Researcher: The target is the maleylpyruvate isomerase N-terminal domain-containing protein from Acidobacteriota, possibly just one domain of it.

Target sequence: MKKAELLERVRGAHGEMLRALEGLTEEEATRAGLNPNWSVRDALSHVVAWELEGARSIKAIGEGTYQPRPFDKEAIDTFNDSAVEERRSRTFAEVRAEFDEAHREMTQVLETLPDEIEERTPTYKFAEGVTFRHLSQHAAQIAEWRKKMMNAE

Starting minibinder: SVPELIDRALDVLDDYPNDSPEGRRLAEELIAELEAAVEEKEAEGDVRAVGAIQGLTFMLLRFLDPDRV

Here is the predicted structure of the unmutated complex.
């Protein structure tokens, strides 16, 4: 695929998330119930953490500076818990600002890739996994939860 | 081999829906094999292979539980 197409998908998914978040108050965004123990802020924190980790990993692999660390199921679960817990002391507005910064950092890294990208590679699958697939899935989850919340009122 | 594990992981990610019982069985098997393979490639200092294995492990875990990962 063309690098420009990848970047378009990433920007499109960023916009999908922003639309899913549009109009939420701080109280609505911090209310648990989206995922049994998660709020919208928690889901956004999870997405931010993976986009930042993904950007830094992709950059390091491309530069030959990647340093391996534990990355089994337990390590991923611990990473996810830490990402949410770290940001529970932050406002929804602050985590939203981090989301925009994570998007900027990821797009800067992806712009360093070759103009032609081989889709059937581990690096591309990881890139789509921490970007537009991940964003679009959680955006849809948030949109569905908002419908349920509005219908219950 | 690592190249064969990579191809099998890519096949699961490309060819199966997340709720396929066969896709889920293959993903669980591949995660275990990839976790074993990463130790070998770390010992060899093969940073690119380690990165590929870890990226695919993340994607297979996400395949199994997309709402969580």
């Amino acid at each position: 695929m063309k690098k420009a197409e990848l970047l378009e998908r990433v920007r499109g998914a960023h916009g999908e998330m922003l639309r899913a978040l549009e109009g939420l108050t701080e109280e609505e965004a911090t209310r648990a119930g989206l995922n049994p123990n998660w709020s919208v802020r928690d889901a956004l924190s999870h997405v931010v953490a993976w986009e930042l980790e993904g950007a830094r990993s992709i950059k390091a692999i491309g530069e030959g500076t990647y340093q391996p660390r534990p990355f089994d199921k337990e390590a991923i679960d611990t990473f996810n818990d830490s990402a949410v817990e770290e940001r529970r002391s932050r406002t929804f507005a602050e985590v939203r600002a981090e989301f925009d910064e994570a998007h900027r950092e990821m797009t800067q890294v992806l712009e360093t890739l070759p103009d032609e990208i081989e889709e059937r590679t581990p690096t591309y699958k990881f890139a789509e996994g921490v970007t537009f697939r991940h964003l679009s899935q959680h955006a849809a989850q948030i949109a569905e939860w908002r419908k349920k919340m509005m219908n219950a009122e | 081999s690592v190249p064969e594990l990579i191809d099998r992981a890519l096949d699961v990610l490309d060819d199966y829906p997340n709720d396929s019982p066969e896709g889920r069985r293959l993903a669980e098997e591949l995660i275990a094999e990839l976790e074993a393979a990463v130790e070998e490639k770390e010992a060899e200092g093969d940073v690119r292979a380690v990165g590929a294995i870890q990226g695919l492990t993340f994607m297979l875990l996400r395949f199994l539980d997309p709402d969580r990962v």

Modeller: All structures and binding effects here are predictions from modelled interfaces, not measurements.

Researcher: With D14W, does the binder become less sticky toward the target?

Modeller: Yes, it is predicted to be much less sticky. Asp14, on the binder's first helix, forms salt bridges with the target's Arg120 and Lys125. With tryptophan there, the model finds no reliable way to seat the binder. A bulky, uncharged ring is probably a poor substitute for a carboxylate beside these positive side chains.

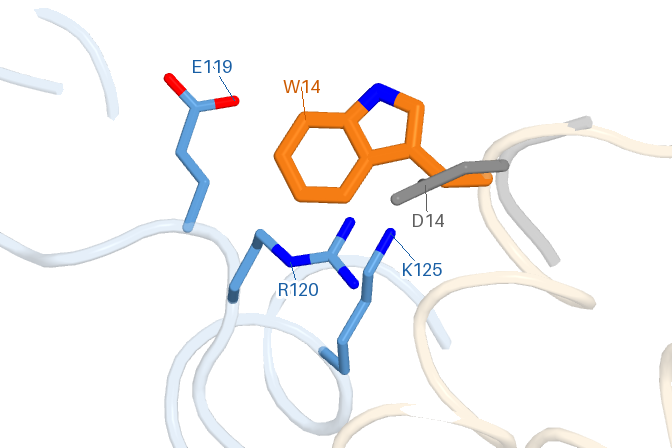
D14W beside the target's Glu119, Arg120 and Lys125, with the old side chain gray, the new one orange and target residues blue. The close-ups each come from a single predicted structure, whose polar contacts are dashed; the description keeps to bonds found in a majority of the models.

Researcher: Compare the R48I mutant with the running best: which binds more tightly?

Modeller: The running best, still the starting design, by a wide predicted margin. Arg48, on the binder's third helix, only grazes the target's Ile61, and isoleucine makes no consistent contact. So small a change in contacts doesn't explain the drop. Isoleucine branches close to the backbone, which may sit badly here.

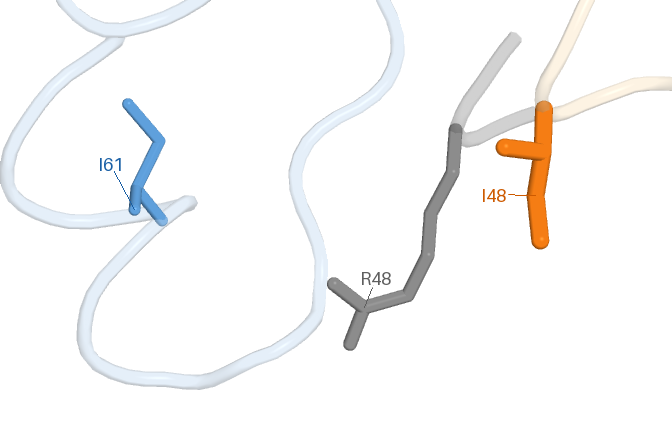
R48I with the target's Ile61.

Researcher: Does A52I+R62I bind more tightly than the running best?

Modeller: No, predicted binding is far weaker. Both positions are on the third helix. Ala52 rests on the target's Pro122, and the larger isoleucine also reaches Arg120 and Thr121. Arg62 hydrogen-bonds to the target's Gln137 and Arg133 backbone and lies against His134; isoleucine keeps only the His134 contact. The binder's first helix also loses contacts with Arg120 and Pro122. Crowding at position 52 could contribute, but this mutant can't separate the mutations.

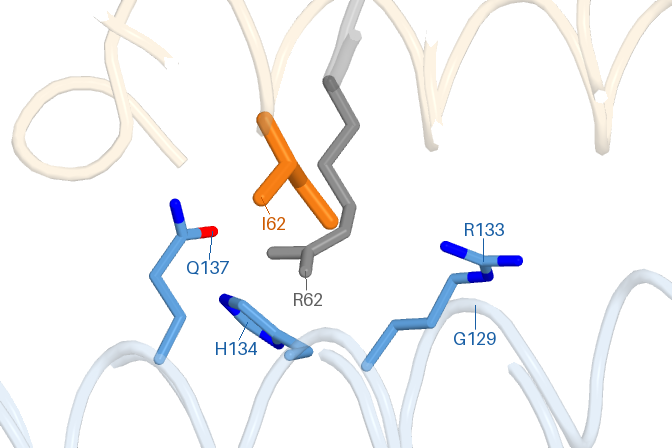
R62I, from A52I+R62I, with the target's Gly129, Arg133, His134 and Gln137.

Researcher: Does E42R+R62Q make the binder less sticky?

Modeller: Yes, the prediction is plainly less sticky. Glu42, on the second helix, packs against the target's Pro68, which arginine only brushes. Gln62 trades the old arginine's contacts for a hydrogen bond to the backbone of the target's Gly129. The binder's Phe58 also leaves the target's Phe71. Looser packing may matter, though neither mutation can be blamed individually.

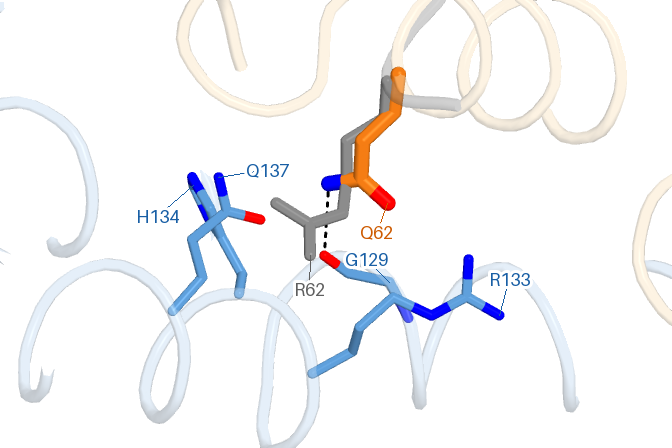
R62Q, from E42R+R62Q, with the target's Gly129, Arg133, His134 and Gln137.

Researcher: Which binds more tightly, R62I alone or the running best?

Modeller: The running best is predicted to be clearly tighter. Isoleucine gives up the arginine's hydrogen bonds and His134 packing, and just skims the target's Arg133. A branched, greasy side chain may be unwelcome among these polar residues. The drop is smaller than with A52I+R62I, suggesting that A52I adds a penalty in that pairing.

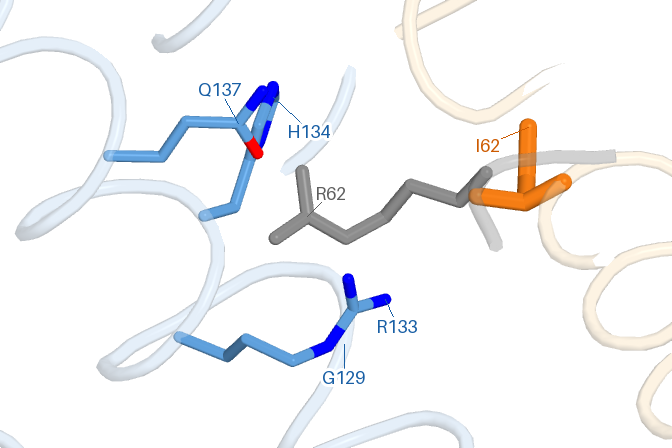
R62I with the target's Gly129, Arg133, His134 and Gln137.

Researcher: Does D67E tighten binding over the running best?

Modeller: No, predicted binding is essentially unchanged. Asp67, in the binder's tail loop, hydrogen-bonds to the target's Gln137 and, through its backbone, to Asn35. Glutamate keeps the charge but makes only glancing contact with Gln137. Those bonds may be dispensable, or offset by new contacts such as the binder's Val47 against the target's Gly64. The starting design stays.

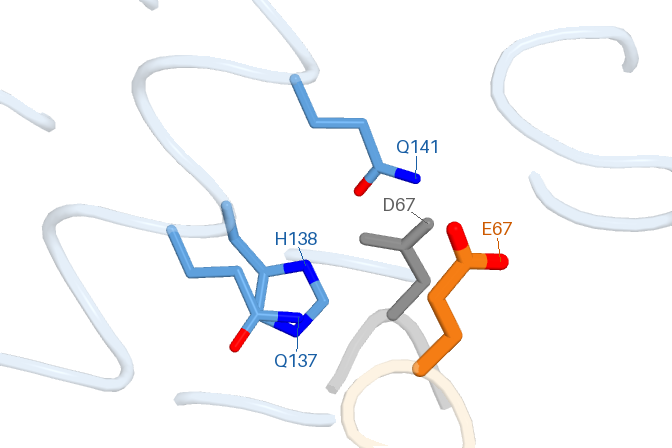
D67E with the target's Gln137, His138 and Gln141.

Researcher: Is the binder less sticky with V47M+R62S?

Modeller: No, it is modelled as about equally sticky, and the pair isn't kept. Val47, on the third helix, grazes the target's Tyr66; methionine lightly touches Gly64 and Pro68 too. Ser62 has no lasting target contact. So Arg62's hydrogen bonds can go without a net cost, at least alongside V47M. Isoleucine's penalty may therefore reflect its shape or greasiness more than the missing bonds.

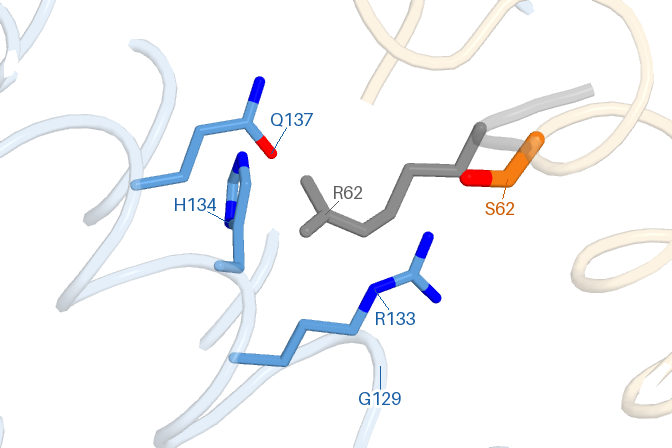
R62S, from V47M+R62S, with the target's Gly129, Arg133, His134 and Gln137.

Researcher: Between G55M and the running best, which binds more tightly?

Modeller: G55M is predicted to be clearly tighter and becomes the running best. Gly55, midway along the third helix, hardly reaches the target's Phe126. Methionine packs against Phe126, Ile58, Ile61, Pro122 and Thr123 of the target. Its long, flexible side chain appears to fill a largely hydrophobic hollow that glycine leaves empty. Methionine also generally favors a helix more than glycine does.

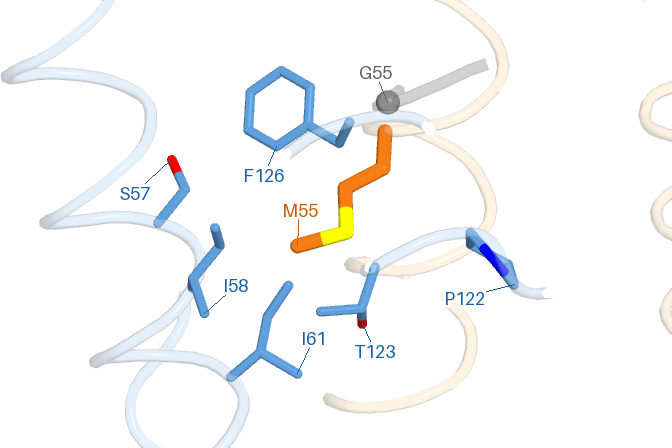
G55M with the target's Ser57, Ile58, Ile61, Pro122, Thr123 and Phe126.

Researcher: Does adding V69L make it bind more tightly?

Modeller: No, computed binding is about the same, so valine stays. Val69, the binder's last residue, leans on the target's Trp50 and hydrogen-bonds through its backbone to His134. Leucine keeps that bond, adds a backbone bond to His46, and packs against Ile76 instead of Trp50. It looks like an even exchange of hydrophobic neighbors.

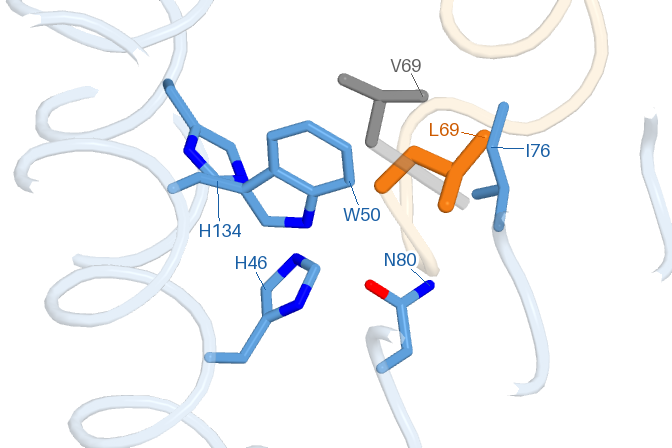
V69L with the target's His46, Trp50, Ile76, Asn80 and His134.

Researcher: With R48L+R62Q, does the binder become less sticky?

Modeller: No, it is predicted to be plainly stickier, and both mutations join G55M in the running best. Arg48 only skims the target's Gly62, whereas leucine packs on the hydrophobic Ile61 and Pro122. Gln62 retains arginine's His134 contact and Gln137 hydrogen bond, and also packs against Gln137. The binder shifts as well: its Pro3 and Ile6 meet the target's Arg120, and its Leu13 meets Arg133.

Researcher: How does that square with R48I and E42R+R62Q?

Modeller: Those lack Met55, and leucine, which branches farther out than isoleucine, may fit differently. Neither R48L nor R62Q appears alone, so the credit belongs to the pair in this background.

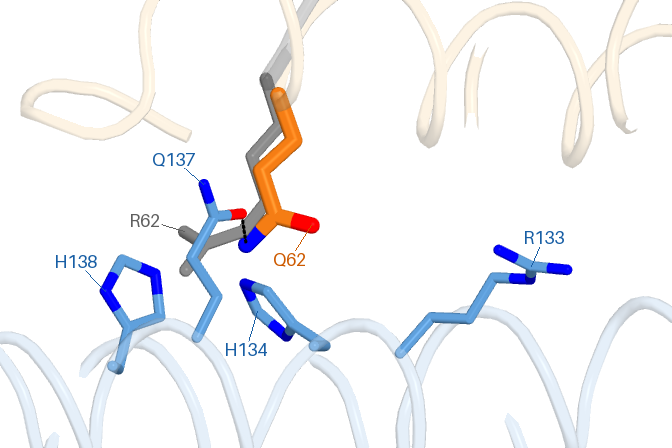
R62Q, from R48L+R62Q, with the old binder laid onto the new pose beside the target's Arg133, His134, Gln137 and His138.

Researcher: Compare Q54M+R68Q with the running best: which is tighter?

Modeller: The running best, by a large predicted margin. Gln54, on the third helix, hydrogen-bonds to the backbone of the target's Arg69 and packs on Phe71. Methionine touches Pro70 and Phe71 but loses the bond. In the tail, Arg68 forms a salt bridge with the target's Asp77, despite the like-charged Lys73 nearby. Glutamine keeps the backbone bond to the target's Asn80 and hydrogen-bonds to Asn35 and Asn37, but gives up the bridge. Either polar loss could be responsible.

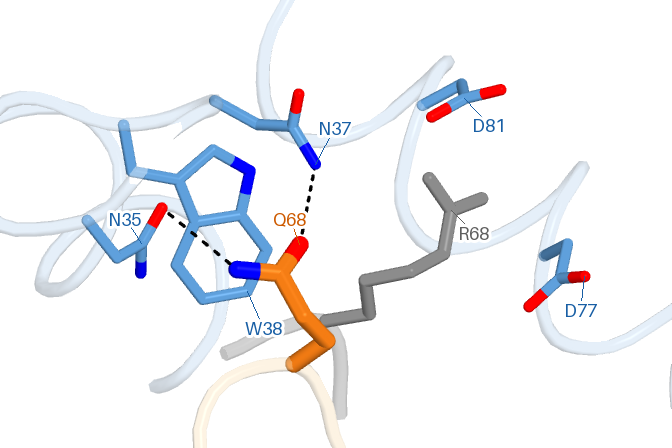
R68Q, from Q54M+R68Q, with the target's Asn35, Asn37, Trp38, Asp77 and Asp81.

Researcher: Does V47F bind more tightly than the running best?

Modeller: No, predicted binding hardly changes, and it isn't carried forward. Val47 now lies against the target's Tyr66 and Pro68, while phenylalanine contacts only Pro68. The ring seems to find nothing more to fill along this target loop.

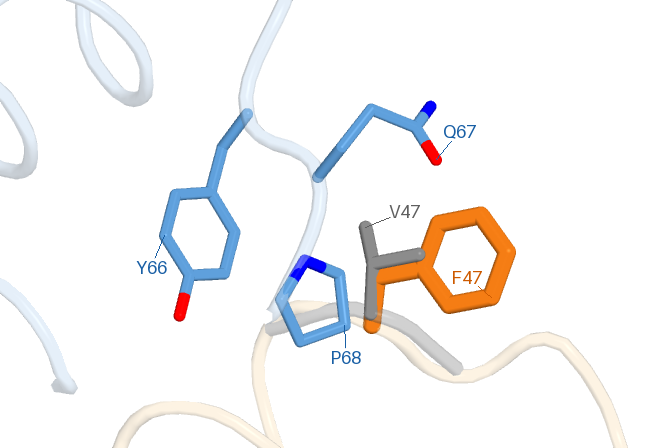
V47F with the target's Tyr66, Gln67 and Pro68.

Researcher: Does L10F+D67A leave the binder less sticky?

Modeller: Yes, much less sticky in the model. Leu10, on the first helix, lightly touches the target's Lys125, Glu128 and Arg133; phenylalanine presses on Lys125 and Glu128. Asp67 now packs on the target's Asn35 and Pro36 and hydrogen-bonds to Asn37 and Gln141, while alanine has just a backbone bond to Asn35. The binder's Pro3, Leu13 and Leu48 lose contacts too. The ring might displace the helix, or the tail might loosen; the two effects can't be separated.

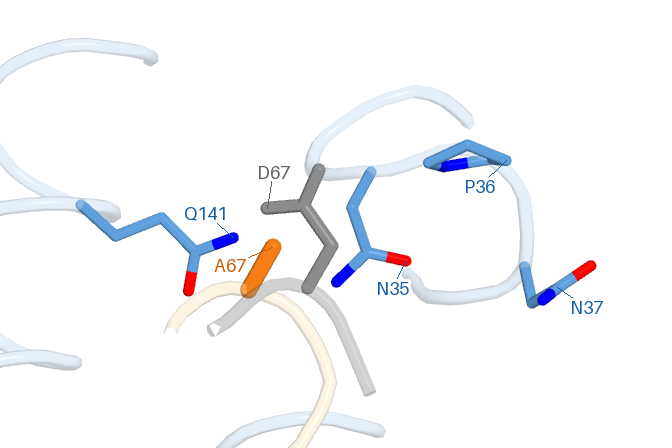
D67A, from L10F+D67A, with the target's Asn35, Pro36, Asn37 and Gln141.

Researcher: Which binds more tightly, M55L or the running best?

Modeller: The running best is predicted to be far tighter. In the current pose, Met55 packs against the target's Lys125, Phe126 and Gly129. Leucine touches Pro122 and Phe126, and the binder shifts, with its first helix returning toward its earlier contacts. Both side chains are hydrophobic, so methionine's reach and unbranched shape are the likelier advantage.

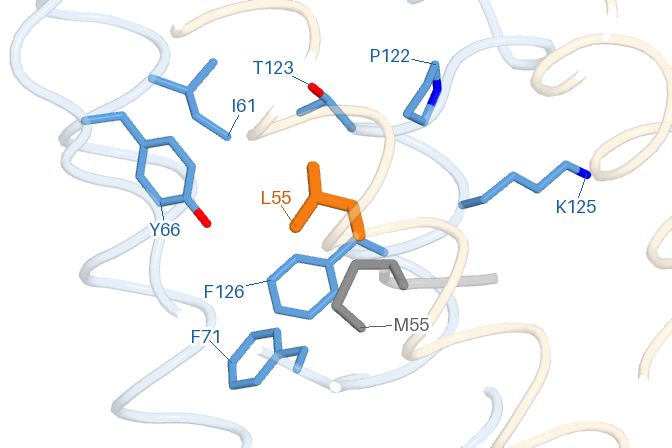
M55L with the target's Ile61, Tyr66, Phe71, Pro122, Thr123, Lys125 and Phe126.

Researcher: Is F58Q a tighter binder than the running best?

Modeller: No, it is expected to bind much more weakly. Phe58, about a helical turn beyond Met55, packs against the target's Trp50 and His134. Glutamine still reaches Trp50 and touches Ile76, but loses His134. A polar amide probably can't replace a broad, nonpolar ring among these aromatic side chains.

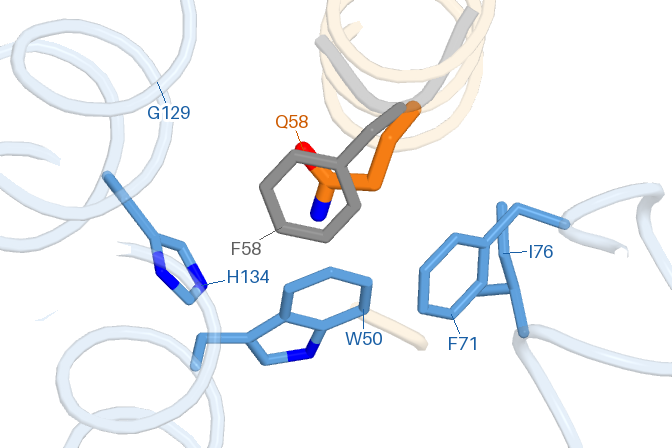
F58Q with the target's Trp50, Phe71, Ile76, Gly129 and His134.

Researcher: With I6D, does the binder become less sticky?

Modeller: No, it is predicted to be clearly stickier, and I6D is kept. Ile6, on the first helix, packs against the target's Arg120. Aspartate preserves that contact and adds a salt bridge to Lys125. Matching this positive patch apparently outweighs the loss of the hydrogen bond between the binder's Gln62 and the target's Gln137.

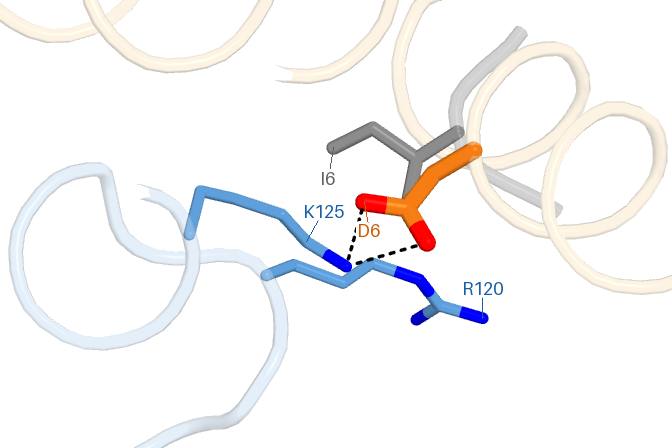
I6D with the target's Arg120 and Lys125.

Researcher: Which design is best overall?

Modeller: The one carrying I6D+R48L+G55M+R62Q. It is predicted to bind far better than the start, with a confidently modelled interface.

Final sequence: SVPELDDRALDVLDDYPNDSPEGRRLAEELIAELEAAVEEKEAEGDVLAVGAIQMLTFMLLQFLDPDRV

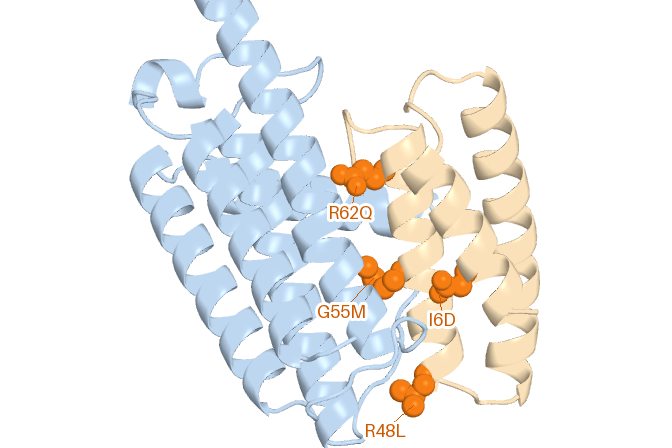
The final complex, with the target pale blue, the binder pale orange and side chains that differ from the start as orange spheres.

Researcher: What does this target want from a binder?

Modeller: The predictions favor a hydrophobic core on the binder's third helix: flexible Met55 against the target's Phe71 and Phe126, and aromatic Phe58 against Trp50 and His134. Leu48, by the target's Ile61 and Pro122, and polar Gln62, by Gln137, are favored as a pair. On the first helix they favor acids, with Asp6, Asp7 and Asp14 meeting the target's Lys125, Arg120 and Arg133, respectively.

With less certainty, since the evidence comes from paired mutations, they favor keeping small Ala52, Leu10, Gln54 for its bond to the target's backbone, an acid at 67, and Arg68 facing the target's Asp77 and Asp81. Binder positions 47 and 69 tolerate the larger hydrophobic residues tried, without predicted gain. The predictions argue against tryptophan at 14, isoleucine at 48 or 62, glycine or leucine at 55, and glutamine at 58.